Student: The target is isopentenyl phosphate kinase from Archaeoglobaceae.

Target sequence: MRILKIGGALITDKSDGAFEVARLDVIESISRQLDGEVILVHGVGSFGHPHVKMYGLSREGVAKTHHACLKLNSIVCESLIRAGKHPLPVHPLEFFSSPDFDFLRSAVEEGFIPVMHGDIVYEAGRFRVMSGDEVVRILAEKLRPEAVGFASDTAVVVDGEVVELVHSGNVDSVLEATSPASGKADVTGGMRGKLEEALRIARICDVYIFSGYEKDAIRRFLSGEHVGTKVAKVF

Starting minibinder: GDDDDDAEIEALWDEVKELIDELGEGDELDHIIDFGNEDDDDDDAVLIALLQAIKTQYADDPDVVDAAQAILDVVRARQARQ

In silico complex, binder last:
């Protein structure tokens, strides 16, 4: 079984002034490619981010952010149904209050696609945000998939070229080459942030970082082919 | 120049982090940063959106708001010069 993350920048319009705008053609193309045993996690993009920006984690912000995430999840699930797939929406707010990872595994084995996403969660007596990337990391730790794929705008690129393989021999060099130019490295994740997340998961399994715009890339990832940048499992 | 802008942004960002840590909110800031960054590849757009979220979340702390706004002013002035 594999875990696939589809980025919010891939599936939503995040241009200035865009508010809760799904990229339906992209979502439909992704839906047609999902085959085999997969758990899908999607980002929140222009559905989730504007509510946190406007309302923070007030009661209004929590309610609006969670609701917006559900709207995007419903759009993704509807697209999967139209493509002949069998999605099961699984919302982090409710799921992580009493997580049942055996259910996720059983659902996948029965031919369903659990579809999770970035969300609000309740933890340690307060509401907080949980990114889709954090959801993926938790699932990888608990389910120990064969591989994790991150489909977004691009693979890891250094000097205009895709880095096909990140391994113990080149990881420090690739990290340095992807470091942000600004003095705010911790603030703007960018390419380095994606690589750092992949390295955390690489303790468990191989991780692929690739463009969701590359022809059939999701289908190829799910079939076990190399796509974009592979971050090899570290020991 | 741009190097002076980067140094100013870094100093102000360190101030924002310190102010939020003094509130006991360092973990919450880390969650906001992670949530805002996962789906965005444009460094300035991500930074602007993050600073606006910080100003909203900590609106009752004028020192946090002022420090975050100072960063926004530097970033937007830089964009206007490009």
């Amino acid at each position: 079984m594999r875990i696939l993350k589809i980025g919010g920048a891939l599936i939503t319009d995040k241009s200035d002034g865009a508010f809760e705008v799904a990229r339906l053609d992209v979502i439909e193309s992704i839906s047609r490619q999902l085959d085999g045993e997969v758990i899908l996690v999607h980002g929140v993009g222009s559905f989730g981010h504007p509510h946190v920006k406007m309302y923070g984690l007030s009661r209004e912000g929590v309610a609006k952010t969670h609701h917006a995430c559900l709207k995007l999840n419903s759009i993704v699930c509807e697209s999967l149904i139209r493509a002949g797939k069998h999605p099961l929406p699984v919302h982090p707010l409710e799921f992580f209050s009493s997580p049942d990872f055996d259910f996720l595994r059983s659902a996948v084995e029965e031919g369903f696609i659990p579809v999770m996403h970035g969300d609000i969660v309740y933890e340690a007596g307060r509401f907080r945000v949980m990114s889709g990337d954090e959801v993926v990391r938790i699932l990888a730790e608990k389910l120990r998939p064969e591989a994790v794929g991150f489909a977004s705008d691009t693979a890891v690129v250094v000097d205009g070229e895709v880095v096909e393989l990140v391994h113990s021999g080149n990881v420090d060099s690739v990290l340095e080459a992807t470091s942000p130019a600004s003095g705010k490295a911790d603030v703007t994740g960018g390419m380095r942030g994606k690589l750092e997340e992949a390295l955390r998961i690489a303790r468990i399994c191989d991780v692929y970082i690739f463009s969701g715009y590359e022809k059939d890339a999701i289908r190829r990832f799910l079939s076990g082919e190399h796509v974009g940048t592979k971050v090899a499992k570290v020991f | 120049g741009d190097d002076d802008d980067d140094a100013e942004i870094e100093a102000l960002w360190d101030e924002v982090k310190e102010l939020i840590d003094e509130l006991g909110e360092g973990d919450e800031l880390d969650h906001i940063i992670d949530f805002g960054n996962e789906d965005d590849d444009d460094d300035d757009a991500v930074l602007i959106a993050l600073l606006q979220a910080i100003k909203t979340q900590y609106a009752d702390d004028p020192d946090v708001v002022d420090a975050a706004q100072a960063i926004l002013d530097v970033v937007r002035a830089r964009q206007a010069r490009q």

Tutor: All the structures and binding effects we discuss are computed predictions, not laboratory measurements.

Student: What does E38F do to the binder?

Tutor: Predicted affinity falls sharply. The binder's E38, in a loop, forms a salt bridge with target K5 and a hydrogen bond to the target backbone at G132. A phenyl ring can make neither, which may explain why the variant has no reliable pose.

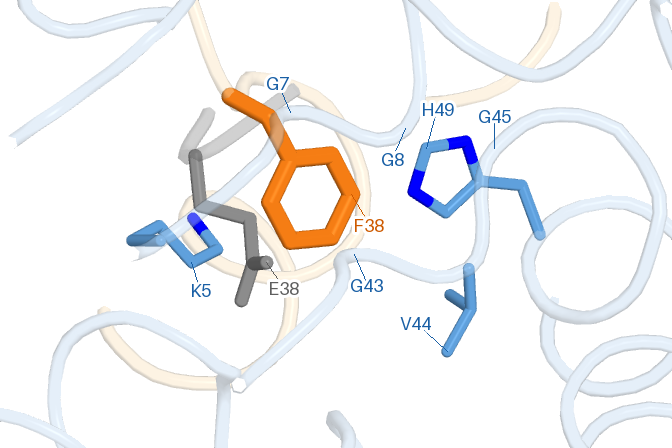
E38F, with the old side chain gray, the new one orange and target residues, including K5, G45 and H49, blue. Only one of the repeated predictions is pictured each time, with dashes for its possible hydrogen bonds; the discussion ignores those that don't recur across predictions.

Student: And F35G, in the binder's second helix?

Tutor: It is predicted to be strongly deleterious. F35 nestles among target V44, H49, V52, V129, M130 and S131. Glycine has no side chain to fill that largely hydrophobic pocket, and the binder's placement becomes uncertain. The starting design stays.

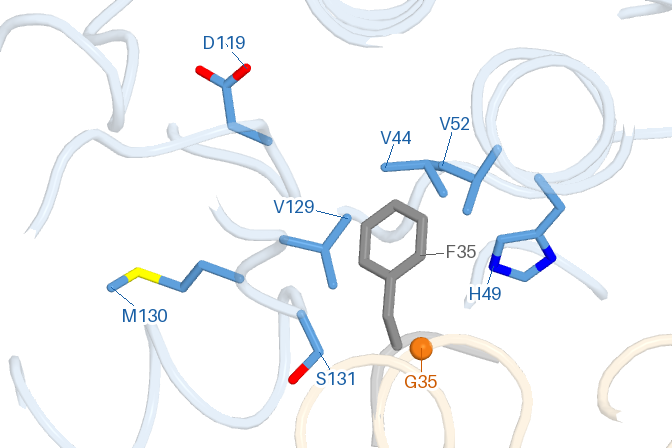
F35G laid onto the earlier pose, near target V44, H49, V52 and M130.

Student: What about D27E+D40G?

Tutor: Predicted affinity rises greatly, making this the best design so far, and both changes carry forward. Binder position 27, in the second helix, has no stable contact either way. In the loop, D40 gives up a salt bridge with target K14, while G40 makes a backbone hydrogen bond with target M191. The binder's F35 also gains target T65, and its N37 bonds to the backbone of target T188. Glycine's flexibility may help the loop settle, though neither change is tested alone.

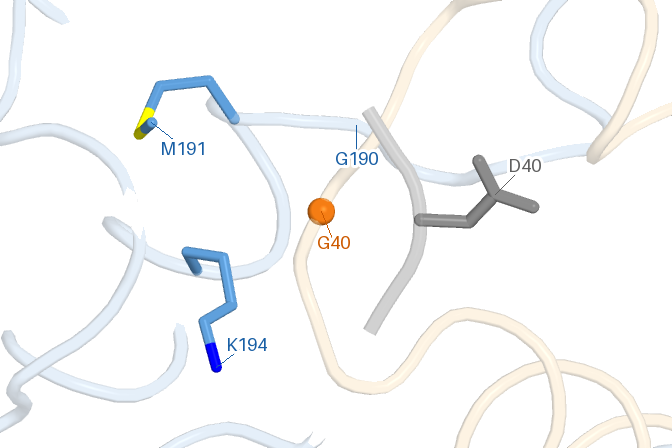
D40G, with the old binder laid onto the new pose, near target G190, M191 and K194.

Student: How does E25R+D44P compare with that design?

Tutor: Predicted affinity drops steeply. Two salt bridges disappear, binder E25 with target R126 and binder D44 with target K184, and neither replacement finds a lasting partner. Proline also constrains the backbone in the third helix. Either change could be responsible.

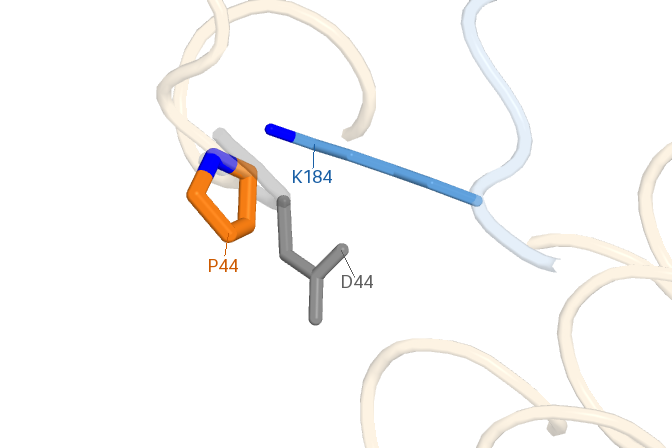
D44P beside target K184.

Student: What happens with E28K+L47F?

Tutor: The pair is predicted to be highly deleterious, with no dependable pose. Binder E28 lies near target R126 and R128, which might repel a lysine. Binder L47, in the third helix, rests against target V187, where a ring might not fit.

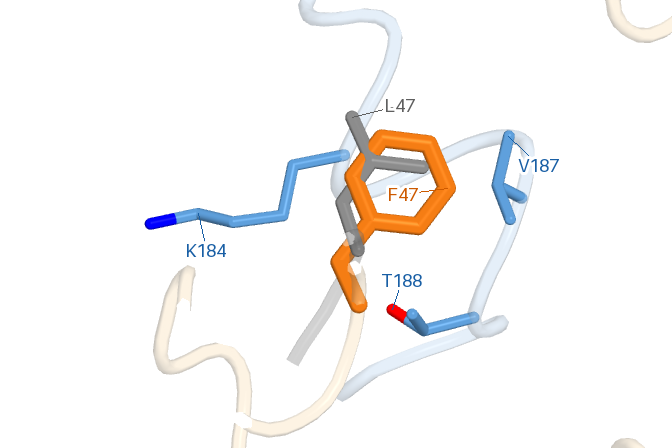
L47F near target K184, V187 and T188.

Student: And H31E, in the second helix?

Tutor: Predicted affinity falls a long way. H31 hydrogen-bonds to target R128, whereas glutamate forms salt bridges with both R126 and R128. That looks attractive locally, but the binder's E38 loses its hydrogen bonds to target G45 and H49. The cost in the loop may outweigh the new charge pairs.

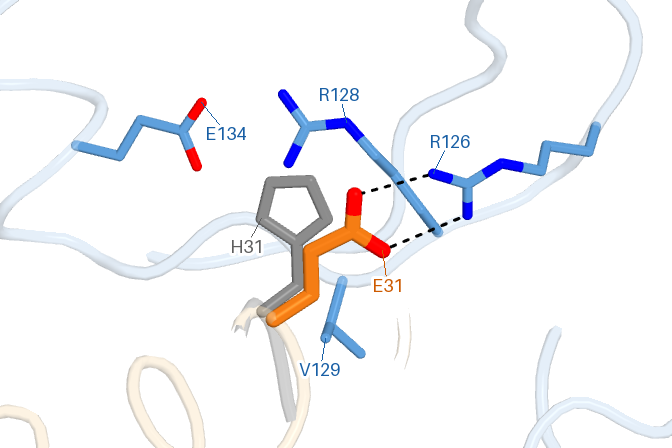
H31E with target R126, R128, V129 and E134.

Student: What does D3E do?

Tutor: It is predicted to be neutral and is not kept. Neither acid at this position in the binder's first helix touches the target consistently, so the extra length probably matters little.

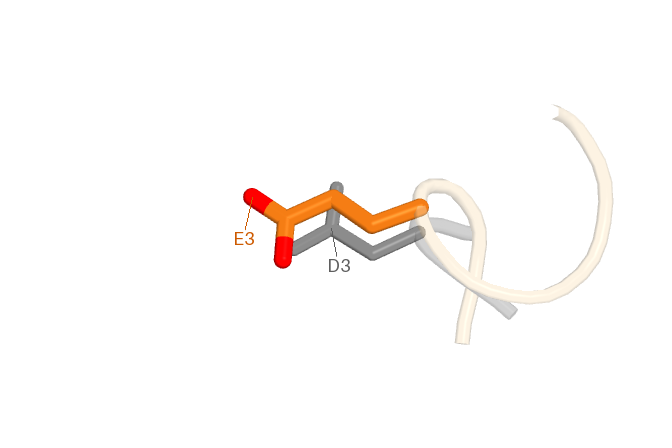
D3E, with no target residue close enough to draw.

Student: How does D41T+L47S fare?

Tutor: There is a large fall in predicted affinity, and no trustworthy pose. In the binder's loop, D41 sits near the like-charged target D153, but also pairs with target K14 and makes a backbone hydrogen bond to T188. Threonine removes the charge, while serine at binder position 47 offers target V187 little hydrophobic surface. The two effects cannot be separated.

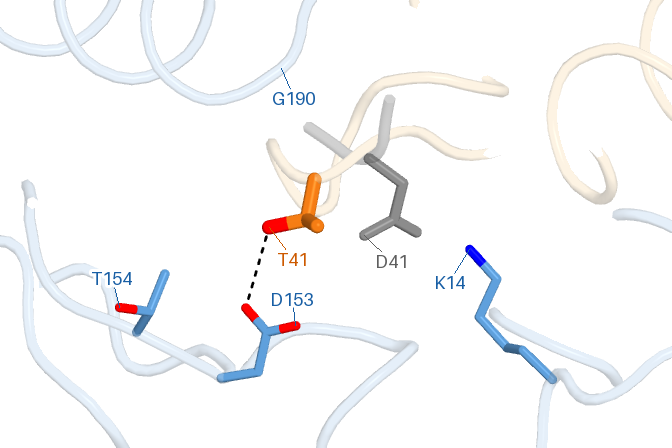
D41T among target K14, D153, T154 and G190.

Student: What about D6N+F35Y?

Tutor: This step is predicted to be strongly deleterious. The tyrosine hydrogen-bonds to the backbone of target G48 but lacks phenylalanine's packing against V52, T65 and M130, suggesting that the hydroxyl suits the pocket poorly. However, binder N6, in the first helix, now lies against target K184 and A185, while binder D42 and D44 lose their bonds to K184, so both changes may contribute.

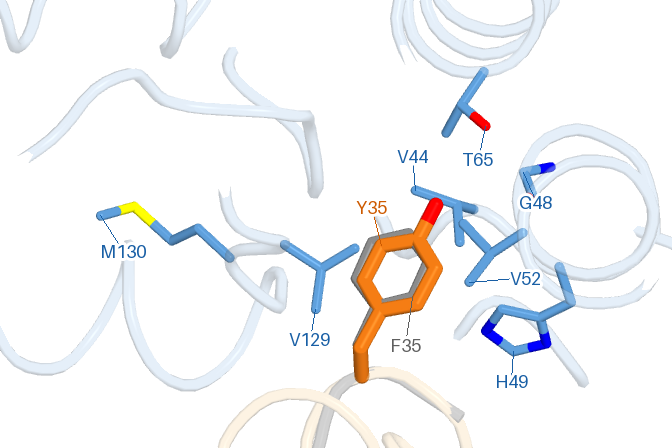
F35Y amid target V44, G48, H49, V52, T65 and M130.

Student: And D6A by itself?

Tutor: Predicted affinity is essentially unchanged, so D6 stays. The aspartate only grazes target S182 and G183, and alanine rests against S182. This peripheral contact seems to count for little.

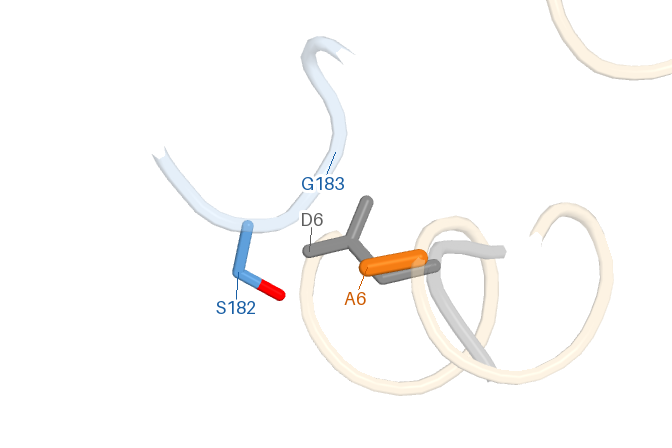
D6A next to target S182 and G183.

Student: What comes of F35Y+T56R?

Tutor: Predicted affinity plunges, and the binder cannot be placed with confidence. Its T56, in the third helix, hydrogen-bonds to the backbone of target K53 and touches Y55. Arginine would bring bulk and positive charge beside that lysine. Both steps containing F35Y fare badly, which casts suspicion on tyrosine without isolating it.

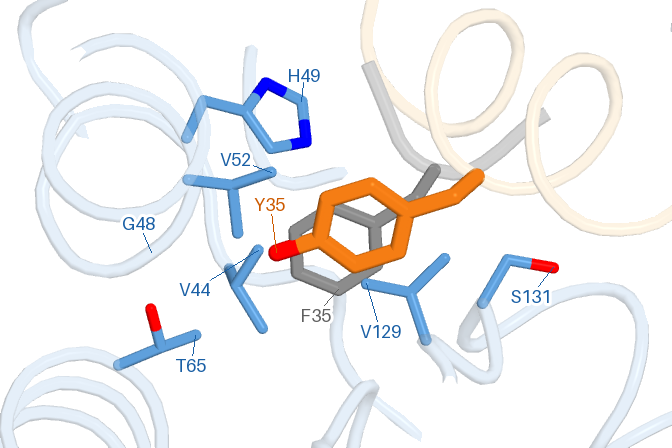
F35Y with target V44, H49, V52, V129 and S131.

Student: How about I9T+A49G?

Tutor: Together they are predicted to be very deleterious. Binder I9 only brushes target G183, and binder A49 only brushes K53. Their replacements make little contact either, yet the pose shifts. The local contacts do not explain this, though threonine and glycine may destabilize the first and third helices.

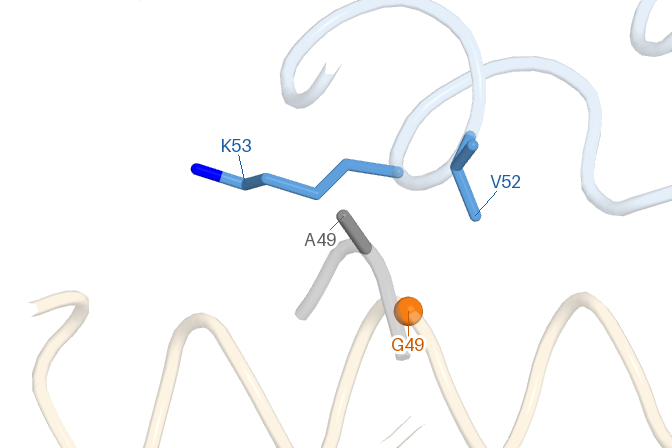
A49G, with the old binder laid onto the new pose, near target V52 and K53.

Student: What does D6E+I33F give?

Tutor: Much lower predicted affinity, with no convincing pose. Binder I33, in the second helix, lightly touches target V187 and T188, and a ring might crowd that spot or the binder's own core. Position 6 tolerates alanine, but that does not clear glutamate.

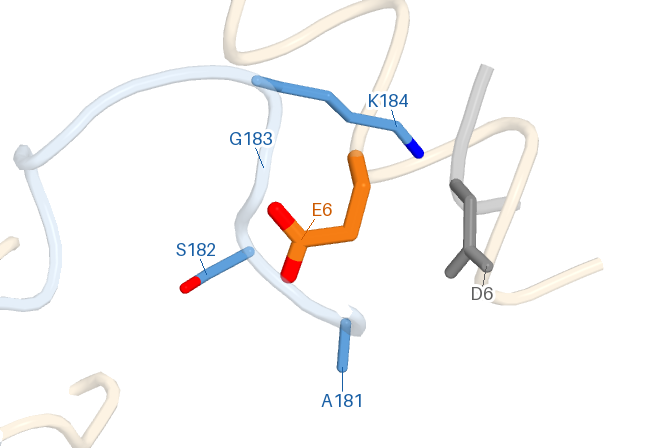
D6E near target A181, S182, G183 and K184.

Student: And D42S, in the loop?

Tutor: Predicted affinity falls, though less steeply. D42 hydrogen-bonds to target T188 and, through its backbone, to K184. Serine merely skims target T188, G190 and M191, so the loop probably loses a tether.

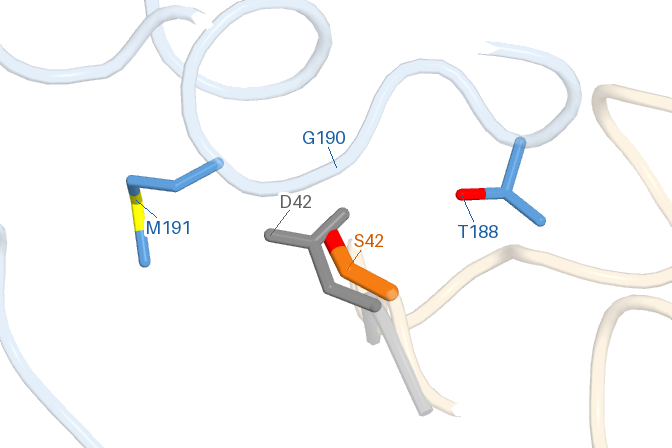
D42S beside target T188, G190 and M191.

Student: What is the effect of E38M?

Tutor: It is predicted to be severely deleterious, leaving the pose uncertain. In the best design so far, E38 hydrogen-bonds to target H49 and the backbone of V44 and G45. Methionine has similar reach but no carboxylate. As with E38F, the site appears to need polar partners.

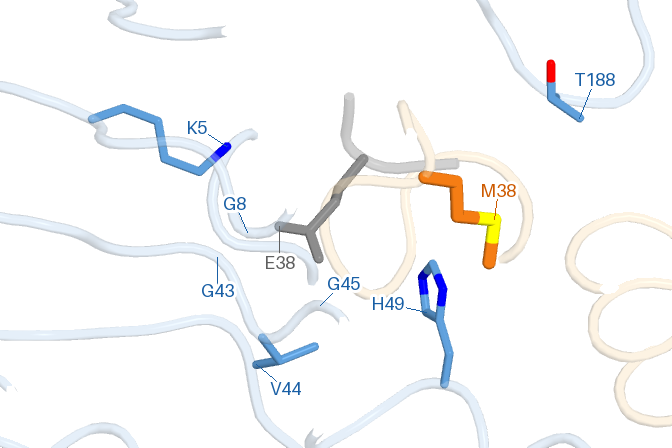
E38M among target K5, G43, V44, G45 and H49.

Student: How does I9Y turn out?

Tutor: Predicted affinity falls heavily. Where isoleucine hardly reaches target G183, tyrosine leans on A185, and the pose moves. Both steps that replace I9 shift the binder, so isoleucine may help maintain its shape or orientation.

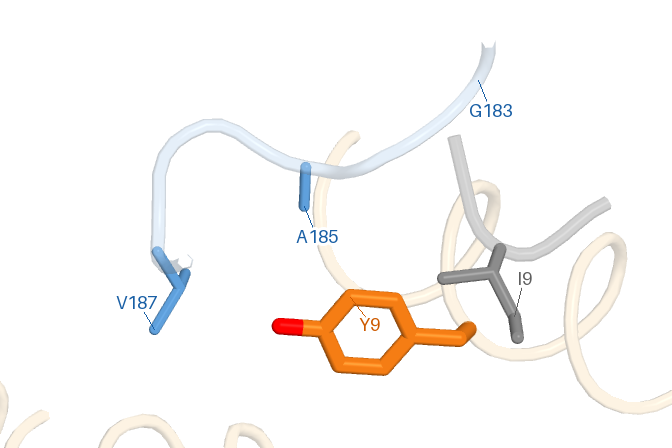
I9Y near target G183, A185 and V187.

Student: What about G36F, in the second helix?

Tutor: It is predicted to be beneficial, and it is kept. Glycine scarcely touches target H49, whereas phenylalanine lies against H49, V52 and K53, plausibly extending the hydrophobic patch made by binder F35. The binder's D34 loses a hydrogen bond to target S131 but also escapes the like charges of D133 and E134. Those D34 contacts vanish in both shifted poses too, so the added packing is the likelier explanation.

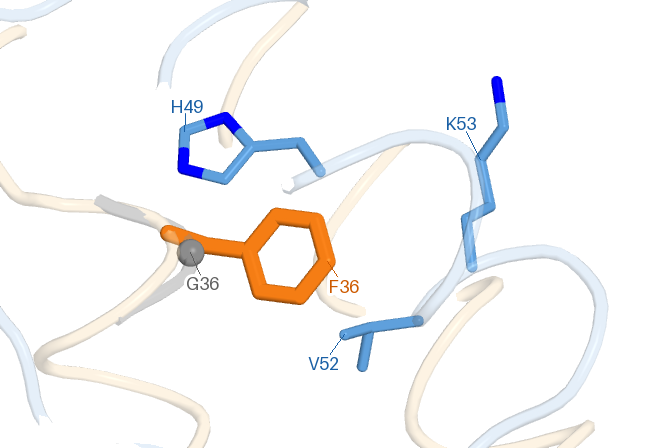
G36F with target H49, V52 and K53.

Student: Which design is best overall?

Tutor: The one carrying D27E+G36F+D40G. Its predicted affinity is far above that of the start, and its interface is modelled with confidence.

Final sequence: GDDDDDAEIEALWDEVKELIDELGEGEELDHIIDFFNEDGDDDDAVLIALLQAIKTQYADDPDVVDAAQAILDVVRARQARQ

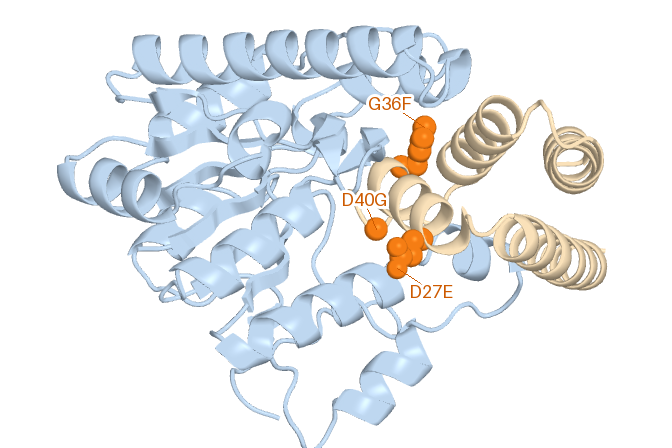
The whole final complex, with the target pale blue, the binder pale orange and side chains that differ from the start as orange spheres.

Student: So what does this target want from a binder?

Tutor: The predictions favor phenylalanines at binder positions 35 and 36, one filling the pocket around target V44, V52 and M130, the other covering H49, V52 and K53. Next to them, they favor an acidic loop containing a glycine. Binder E38 bonds to target V44, G45 and H49, binder D39 pairs with target K14, and binder G40 meets the backbone of target M191. Aspartate is preferred to serine at binder position 42.

Around this core, the binder's hydrophobic W13 and L47 cover target V187, its E25 and H31 engage target R126 and R128, and its T56 and Q57 hydrogen-bond to the target backbone, although most of these are never tested alone.

The predictions argue against removing the ring at binder position 35, putting hydrophobic residues at 38 or glutamate at 31, and probably against tyrosine at 35 or replacing I9. They favor new contacts that leave the pocket packing and the loop's key hydrogen bonds intact.